The target is UPF0102 protein JCM19241_5880 from Vibrio ishigakensis.

Target sequence: MRLLRSKLKLGHNFETKALEYLQGQGLKLIERNFRAKCGEIDLIMLDREEIIFIEVKYRSSEGYGSASEAVTPSKQAKLMKTAQVWLAKNNKSPHHSYFRFDVITVTGSEHQIEWIQNALTEG

Starting nanobody, numbered sequentially along the chain: QVQLQESGGGLEQAGDSLRLSCAASGLTISRYAMGWFRQAPGKEREFVAYINWNGDRTYYTNSVKGRFTISRDNAKNTVYLQMNSLKPEDTAVYYCARVTAFVVNGPGTSADYWGQGTQVTVSS

Structure prediction before any mutation:
């Protein structure tokens, strides 16, 4: 649903800004806000043949906001499991599909973009 | 109109230090991420350093990590690049710009309001 809710616009506004930026970079939207029992994925997009599972983060202006939260091993595992559910529901094998996980952060009132490609790499 | 003015470049010896400044007018930098870029003769302009709007996150290209430090003084509307342990391969024209999108591990970093640049030459 694209209707703005009067109670809260922060998460939807910044997610939409991230989506618009990524579309301007040539990515095509497959699905938003995919939910499974094991977790959620904010954006699922396509770049050529590569499926990109994207977490969108917001940081408030003026130095306040969710501080940089390290992606914990538990969070990483949830994201991977959720992506595998999506792949299965879409008749795609994780072993025969090109996919990656990105994090995009929208910061402040000017919507500064920080895009970390392959943000969930082993390391 | 928006202008970014780099200054502080010069001729240095390897191992020396140099501090570059980028003074902004017509733009309130406290609202934006800023960056330093450089272009060596015959090469493409490359990313050097990034600082977000409040200074709590910085990134550097690998060849300058541990030697260069980007900082900002929002009250003076100025961004700095402290360049320590200079090497001849640091020779380039250095540019300051507003960063509208910063991309890690891929292409697509976007910047605008480029200054005219300041020459840094490091001799051995």
């Amino acid at each position: 649903m694209r209707l703005l809710r009067s109670k809260l616009k922060l998460g939807h506004n910044f997610e939409t800004k991230a989506l618009e930026y990524l579309q301007g970079q040539g990515l095509k939207l497959i699905e938003r806000n995919f939910r499974a029992k094991c977790g959620e994925i904010d954006l699922i997009m396509l770049d050529r043949e590569e499926i990109i599972f994207i977490e969108v983060k917001y940081r408030s202006s003026e130095g306040y906001g969710s501080a940089s939260e390290a992606v914990t091993p538990s969070k990483q595992a949830k994201l991977m499991k959720t992506a595998q559910v999506w792949l299965a529901k879409n008749n795609k094998s994780p072993h025969h599909s090109y996919f990656r996980f990105d994090v995009i952060t929208v910061t402040g009132s000017e919507h500064q973009i920080e895009w970390i490609q392959n943000a969930l790499t082993e390391g | 109109q928006v202008q970014l003015q780099e200054s502080g470049g010069g001729l240095e010896q390897a191992g020396d230090s140099l501090r570059l400044s980028c003074a902004a007018s017509g733009l309130t930098i406290s609202r934006y991420a800023m960056g330093w870029f450089r272009q060596a003769p015959g090469k493409e302009r490359e990313f050097v350093a990034y600082i977000n709007w409040n200074g709590d996150r910085t990134y550097y290209t690998n060849s300058v990590k541990g030697r260069f430090t980007i900082s900002r003084d929002n009250a003076k509307n100025t961004v700095y690049l402290q360049m320590n342990s200079l090497k001849p391969e640091d020779t380039a024209v250095y540019y300051c710009a507003r960063v509208t999108a910063f991309v890690v591990n891929g292409p697509g970093t976007s910047a605008d309001y480029w200054g005219q640049g300041t020459q840094v030459t490091v001799s051995s």

All structures and binding outcomes here come from computational prediction, not from experiment.

## Variant 1: W53T

Trp53, in the binder's CDR2, rests against target residues Ser61, Glu62, Gly63 and Thr107. Does W53T improve, impair or maintain binding?

Prediction: It likely improves binding, and this becomes the working design.

Thr53 only grazes the target's Ser61, Thr107 and Gln112, while binder Arg57 now packs against target Glu114. Removing the bulky indole may let CDR2 settle more comfortably.

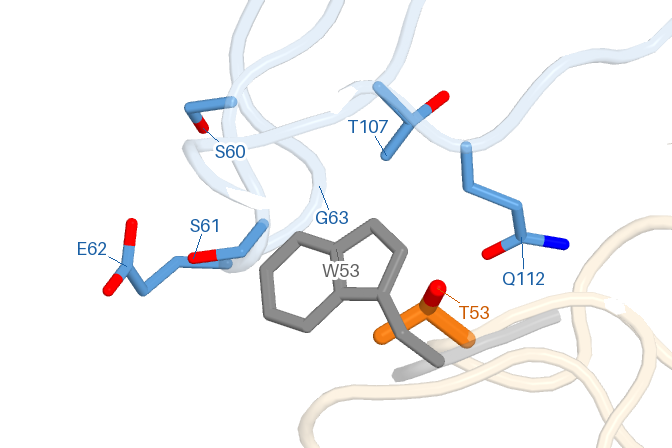
W53T near target Ser61, Glu62, Gly63 and Thr107, with the old side chain gray, the new one orange and target residues blue. Throughout, dashed lines are the polar contacts of just the one model drawn; the text counts only contacts that most of the models share.

## Variant 2: Y32H and N105Y

Tyr32 in CDR1 lies against target Glu110. Asn105 in CDR3 touches target Gln117 and hydrogen-bonds to its backbone. Does binding rise after Y32H and N105Y?

Prediction: No, it falls, and neither replacement is kept.

His32 still meets Glu110, but Tyr105 moves onto target Ile116. Losing the bond to Gln117 may be the cost, though either replacement could be responsible.

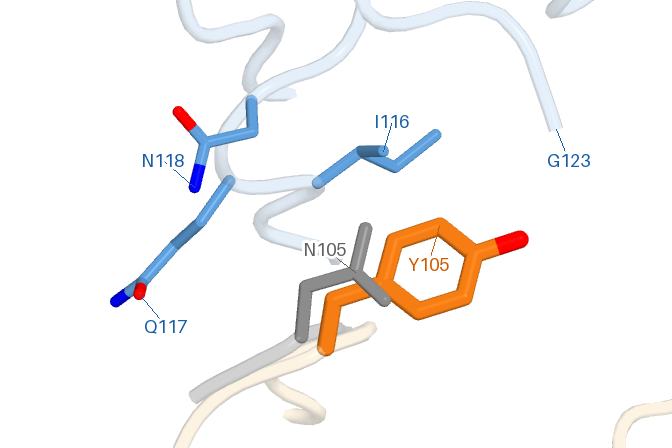
N105Y with target Ile116, Gln117 and Asn118.

## Variant 3: T53Y

The binder's Thr53 sits lightly against target Ser61, Thr107 and Gln112. Would T53Y hurt its grip?

Prediction: No, binding should hold steady. Thr53 stays.

Tyr53 makes fuller contact with Ser61 and Thr107, to no clear benefit. A ring evidently fits here, so the earlier gain is probably not a simple case of smaller being better.

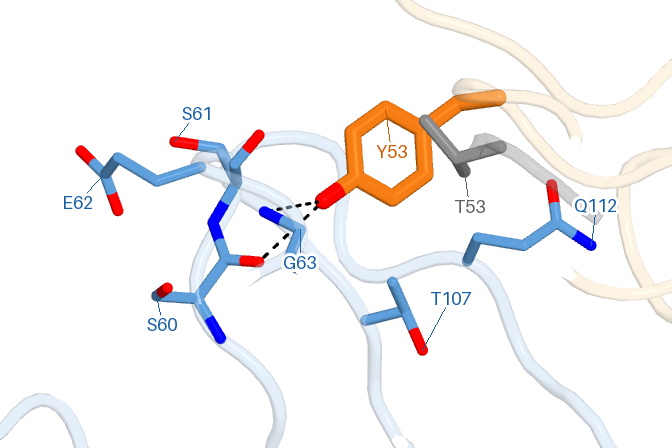
T53Y with target Ser61, Thr107 and Gln112.

## Variant 4: N105D

N105D puts a carboxylate in place of the binder amide that bonds to the backbone of target Gln117. Is binding improved, impaired or maintained?

Prediction: It is likely much impaired, so the working design is unchanged.

Asp105 finds no stable contact, and neighboring Val104 loses its own backbone bond to Gln117. Aspartate's side chain cannot donate a hydrogen bond as asparagine's can, which probably loosens this end of CDR3.

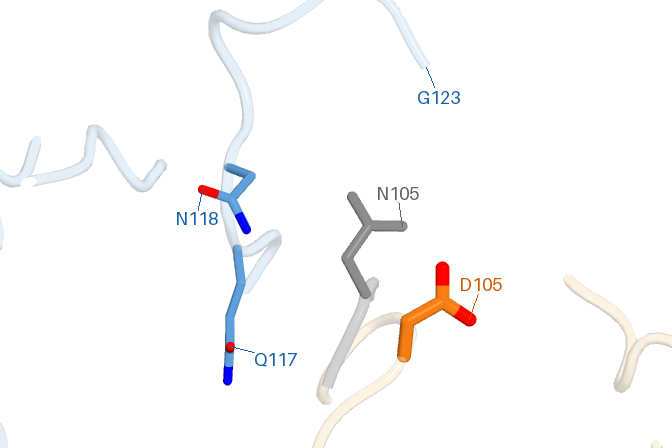
N105D with target Gln117 and Asn118.

## Variant 5: N105L

N105L swaps the same amide, still bonded to target Gln117 in the working design, for a nonpolar group of similar size. Does binding go up?

Prediction: No, it falls sharply, and Asn105 is retained.

The complex cannot be modelled with confidence, so the new contacts are unknown. The result fits a need for hydrogen bonding here, which size alone cannot meet.

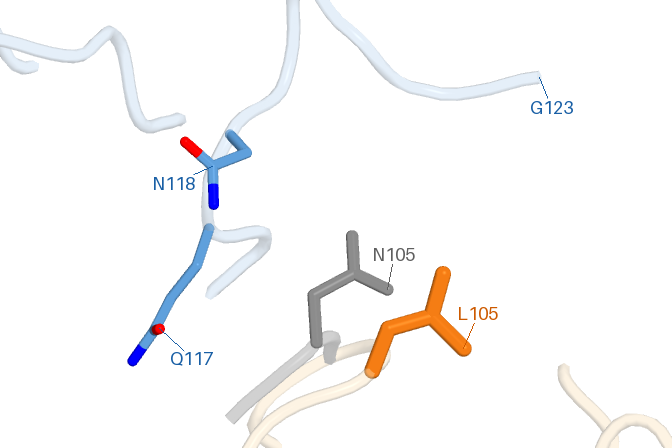
N105L with target Gln117 and Asn118.

## Variant 6: S30Y and G108M

Ser30 in CDR1 just brushes target Ser61, and Gly108 in CDR3 just brushes target Tyr21. Would S30Y with G108M weaken the binder's hold?

Prediction: Yes, considerably. Both are discarded.

Neither larger side chain makes lasting contact with the target. The contacts do not explain so large a drop, although losing glycine could distort CDR3.

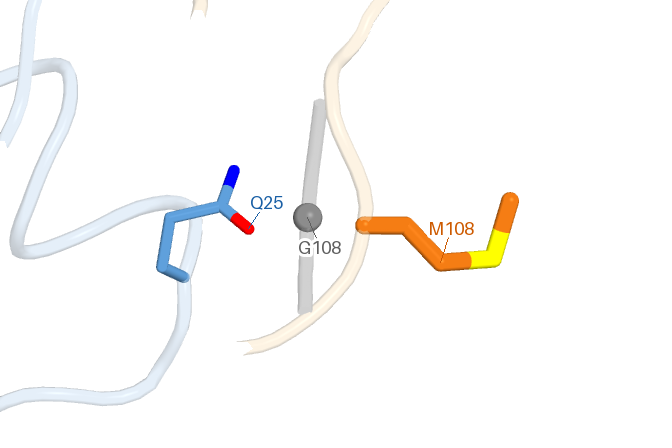
G108M with target Gln25.

## Variant 7: V104N and N105D

Binder Val104 forms backbone-to-backbone bonds with target Trp115 and Gln117 and leans on Ile116. Beside it, Asn105 bonds to the Gln117 backbone. Do V104N and N105D together improve, impair or maintain binding?

Prediction: They likely improve it, and both enter the working design.

Asn104 keeps the Trp115 bond and Ile116 contact and hydrogen-bonds to the Gln117 backbone, while Asp105 hardly reaches that residue. In CDR1, Arg31 and Tyr32 gain bonds to target Gln112 and Glu110, respectively. Since N105D alone is predicted to be very damaging, Asn104 seems to take over the amide's job from one position earlier.

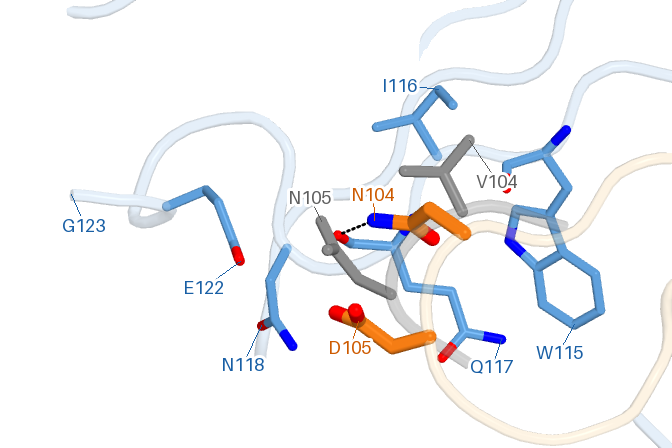
V104N and N105D with target Trp115, Ile116 and Gln117.

## Variant 8: N54S

Asn54 in CDR2 hydrogen-bonds to target Arg59. Does binding rise after N54S?

Prediction: No, it stays about level, and Asn54 remains.

Ser54 also bonds to Arg59, suggesting that either small polar side chain can serve. Binder Tyr32 loses its bond to target Glu110 at no evident cost.

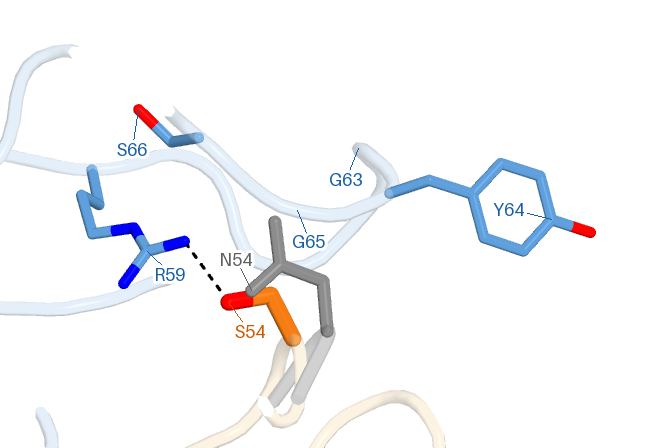
N54S with target Arg59, Gly63 and Ser66.

## Variant 9: G108Y

The binder's Gly108 makes only glancing contact with target Tyr21. Would G108Y hurt binding?

Prediction: Yes, it would weaken it, so glycine stays.

Tyr108 engages Tyr21 no better, and target Glu110 loses both a hydrogen bond from binder Tyr32 and a salt bridge from binder Arg98. CDR3 may need glycine's backbone freedom here, which would also fit the variant containing G108M.

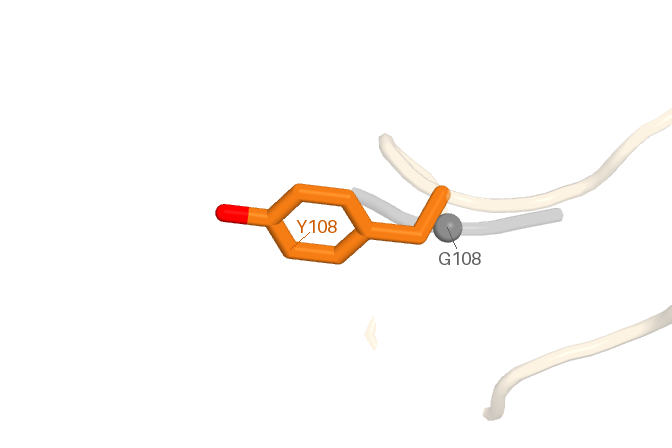
G108Y, with no target residue near enough to be drawn.

## Variant 10: Y59L and V103L

Tyr59 in CDR2 packs against target Ile116, and Val103 in CDR3 against target Trp115 and Gln117. Do Y59L and V103L strengthen, weaken or preserve binding?

Prediction: They likely weaken it greatly, and neither is adopted.

Leu59 scarcely reaches Ile116, while Leu103 keeps both of valine's partners. Thinner cover over Ile116 could be to blame, as could losing valine's preference for an extended backbone. This pair cannot separate the two.

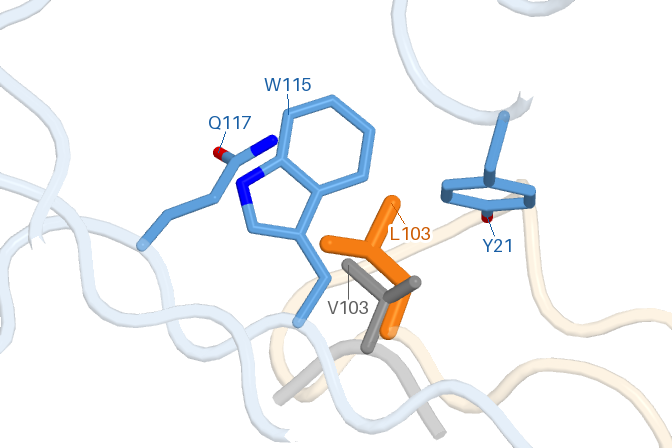
V103L with target Tyr21, Trp115 and Gln117.

## Variant 11: N54E and V103F

Binder Asn54 bonds to target Arg59, and binder Val103 lies against target Trp115 and Gln117. Does binding increase with N54E and V103F?

Prediction: No, it drops steeply. The working design stands.

Glu54 forms a salt bridge with Arg59 and Phe103 retains both neighbors, so the contacts offer no explanation. Both variants that enlarge Val103 fare badly, but each carries a second replacement.

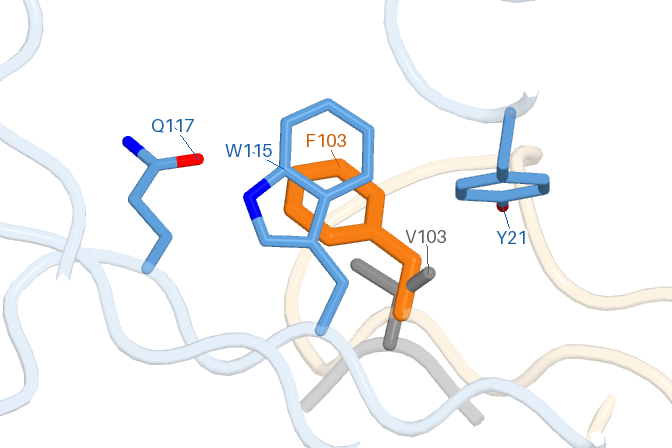
V103F with target Tyr21, Trp115 and Gln117.

## Variant 12: Y32Q

Binder Tyr32 hydrogen-bonds to target Glu110 and presses against both it and Gln112. Would Y32Q loosen the grip?

Prediction: No, it would tighten it. Gln32 joins the working design.

Gln32 only skims Glu110, and binder Arg31 and Ala33 lose backbone bonds to Gln112. However, Ala33 now packs against Gln112, and binder Thr53 against target Ser61 and Thr107. Removing the ring may let both loops sit more snugly.

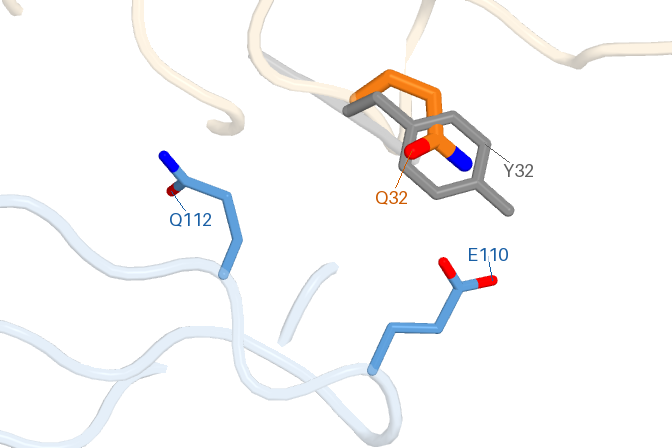
Y32Q with target Glu110 and Gln112.

## Variant 13: R57K

Arg57 in CDR2 forms a salt bridge with target Glu114 but also lies near the like charge of target Arg59. Does R57K improve, impair or maintain binding?

Prediction: It likely maintains binding, and arginine is kept.

Lys57 has little contact with Glu114, and the bridge from binder Asp56 to target Arg59 disappears too. Relief from repulsion may offset these losses, or the bridges may contribute little.

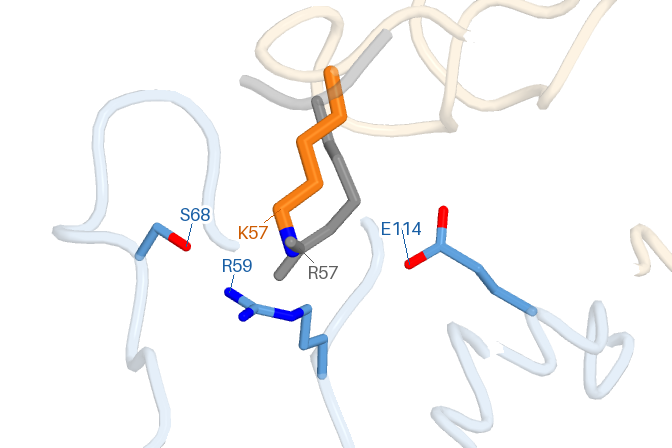
R57K with target Arg59, Ser68 and Glu114.

## Variant 14: N104A

Binder Asn104 bonds to the backbones of target Trp115 and Gln117 and packs against Ile116 and Gln117. Does binding rise after N104A?

Prediction: No, it falls a long way, so Asn104 stays.

Ala104 keeps the Trp115 bond and Ile116 contact but lets go of Gln117, as do binder Val103 and Asp105. This supports the idea that the amide fastens this end of the loop.

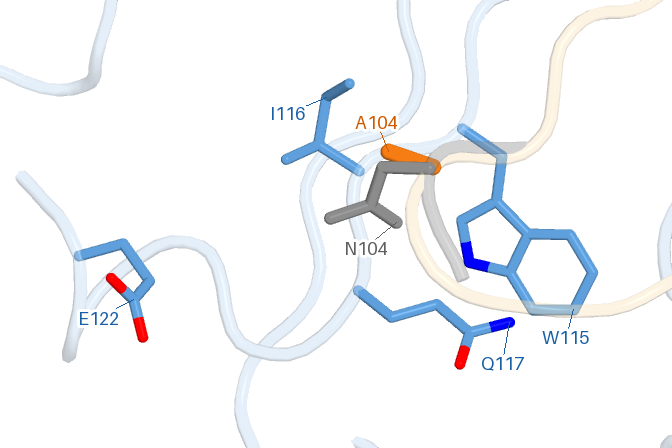
N104A with target Trp115, Ile116 and Gln117.

## Variant 15: F102L

Phe102 in CDR3 pairs its backbone with target Ile113 and Trp115 and packs against Ile116. Would F102L hurt the binder's grip?

Prediction: Yes, severely. Phe102 is retained.

Leu102 preserves the backbone bonds but contacts target Glu114 instead of Ile116. Binder Thr53 and Asp105 also lose contacts, suggesting that the ring helps seat the wider interface.

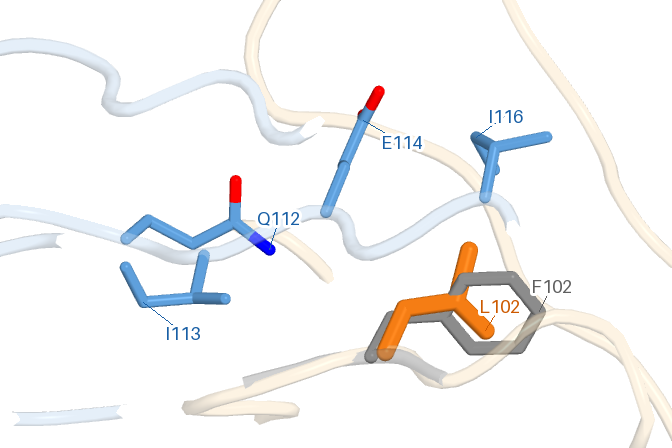
F102L with target Ile113, Glu114 and Ile116.

## What this target wants

The best design is variant 12, carrying Y32Q, W53T, V104N and N105D. It has a confidently modelled interface and is predicted to bind far better than the starting nanobody.

Final sequence: QVQLQESGGGLEQAGDSLRLSCAASGLTISRQAMGWFRQAPGKEREFVAYINTNGDRTYYTNSVKGRFTISRDNAKNTVYLQMNSLKPEDTAVYYCARVTAFVNDGPGTSADYWGQGTQVTVSS

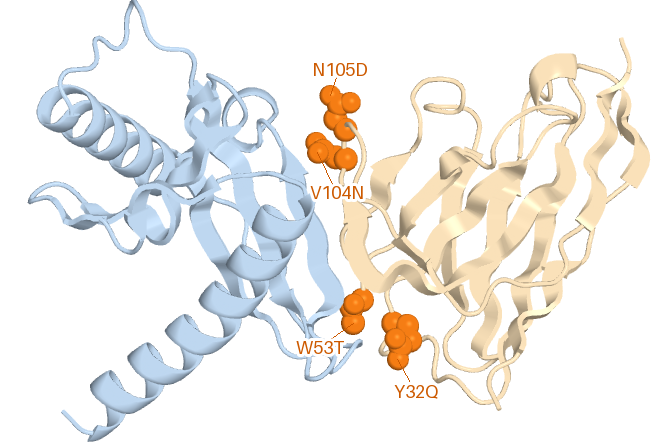
The final complex, with the target pale blue, the binder pale orange and side chains that differ from the start as orange spheres.

The predictions favor a CDR3 whose residues 100, 102 and 104 pair their backbone with the target strand running from Ile113 to Gln117. Along it, they favor an aromatic Phe102 over target Ile116 and an amide that can reach the backbone of target Gln117, best supplied here by Asn104 alongside Asp105. Gly108 is worth preserving. So, less certainly, are binder Val103 and Tyr59, which were only changed in pairs.

Around that core, the predictions prefer glutamine to tyrosine at binder position 32 and threonine to tryptophan at 53, where tyrosine is also tolerated. Asparagine or serine suits position 54, facing target Arg59, and arginine or lysine suits 57, near target Glu114.

The changes to avoid, by these predictions, are leaving Gln117 without an amide partner, trading the ring at 102 for leucine and adding bulk at 108. An extra contact or salt bridge is not in itself a sign of better predicted binding.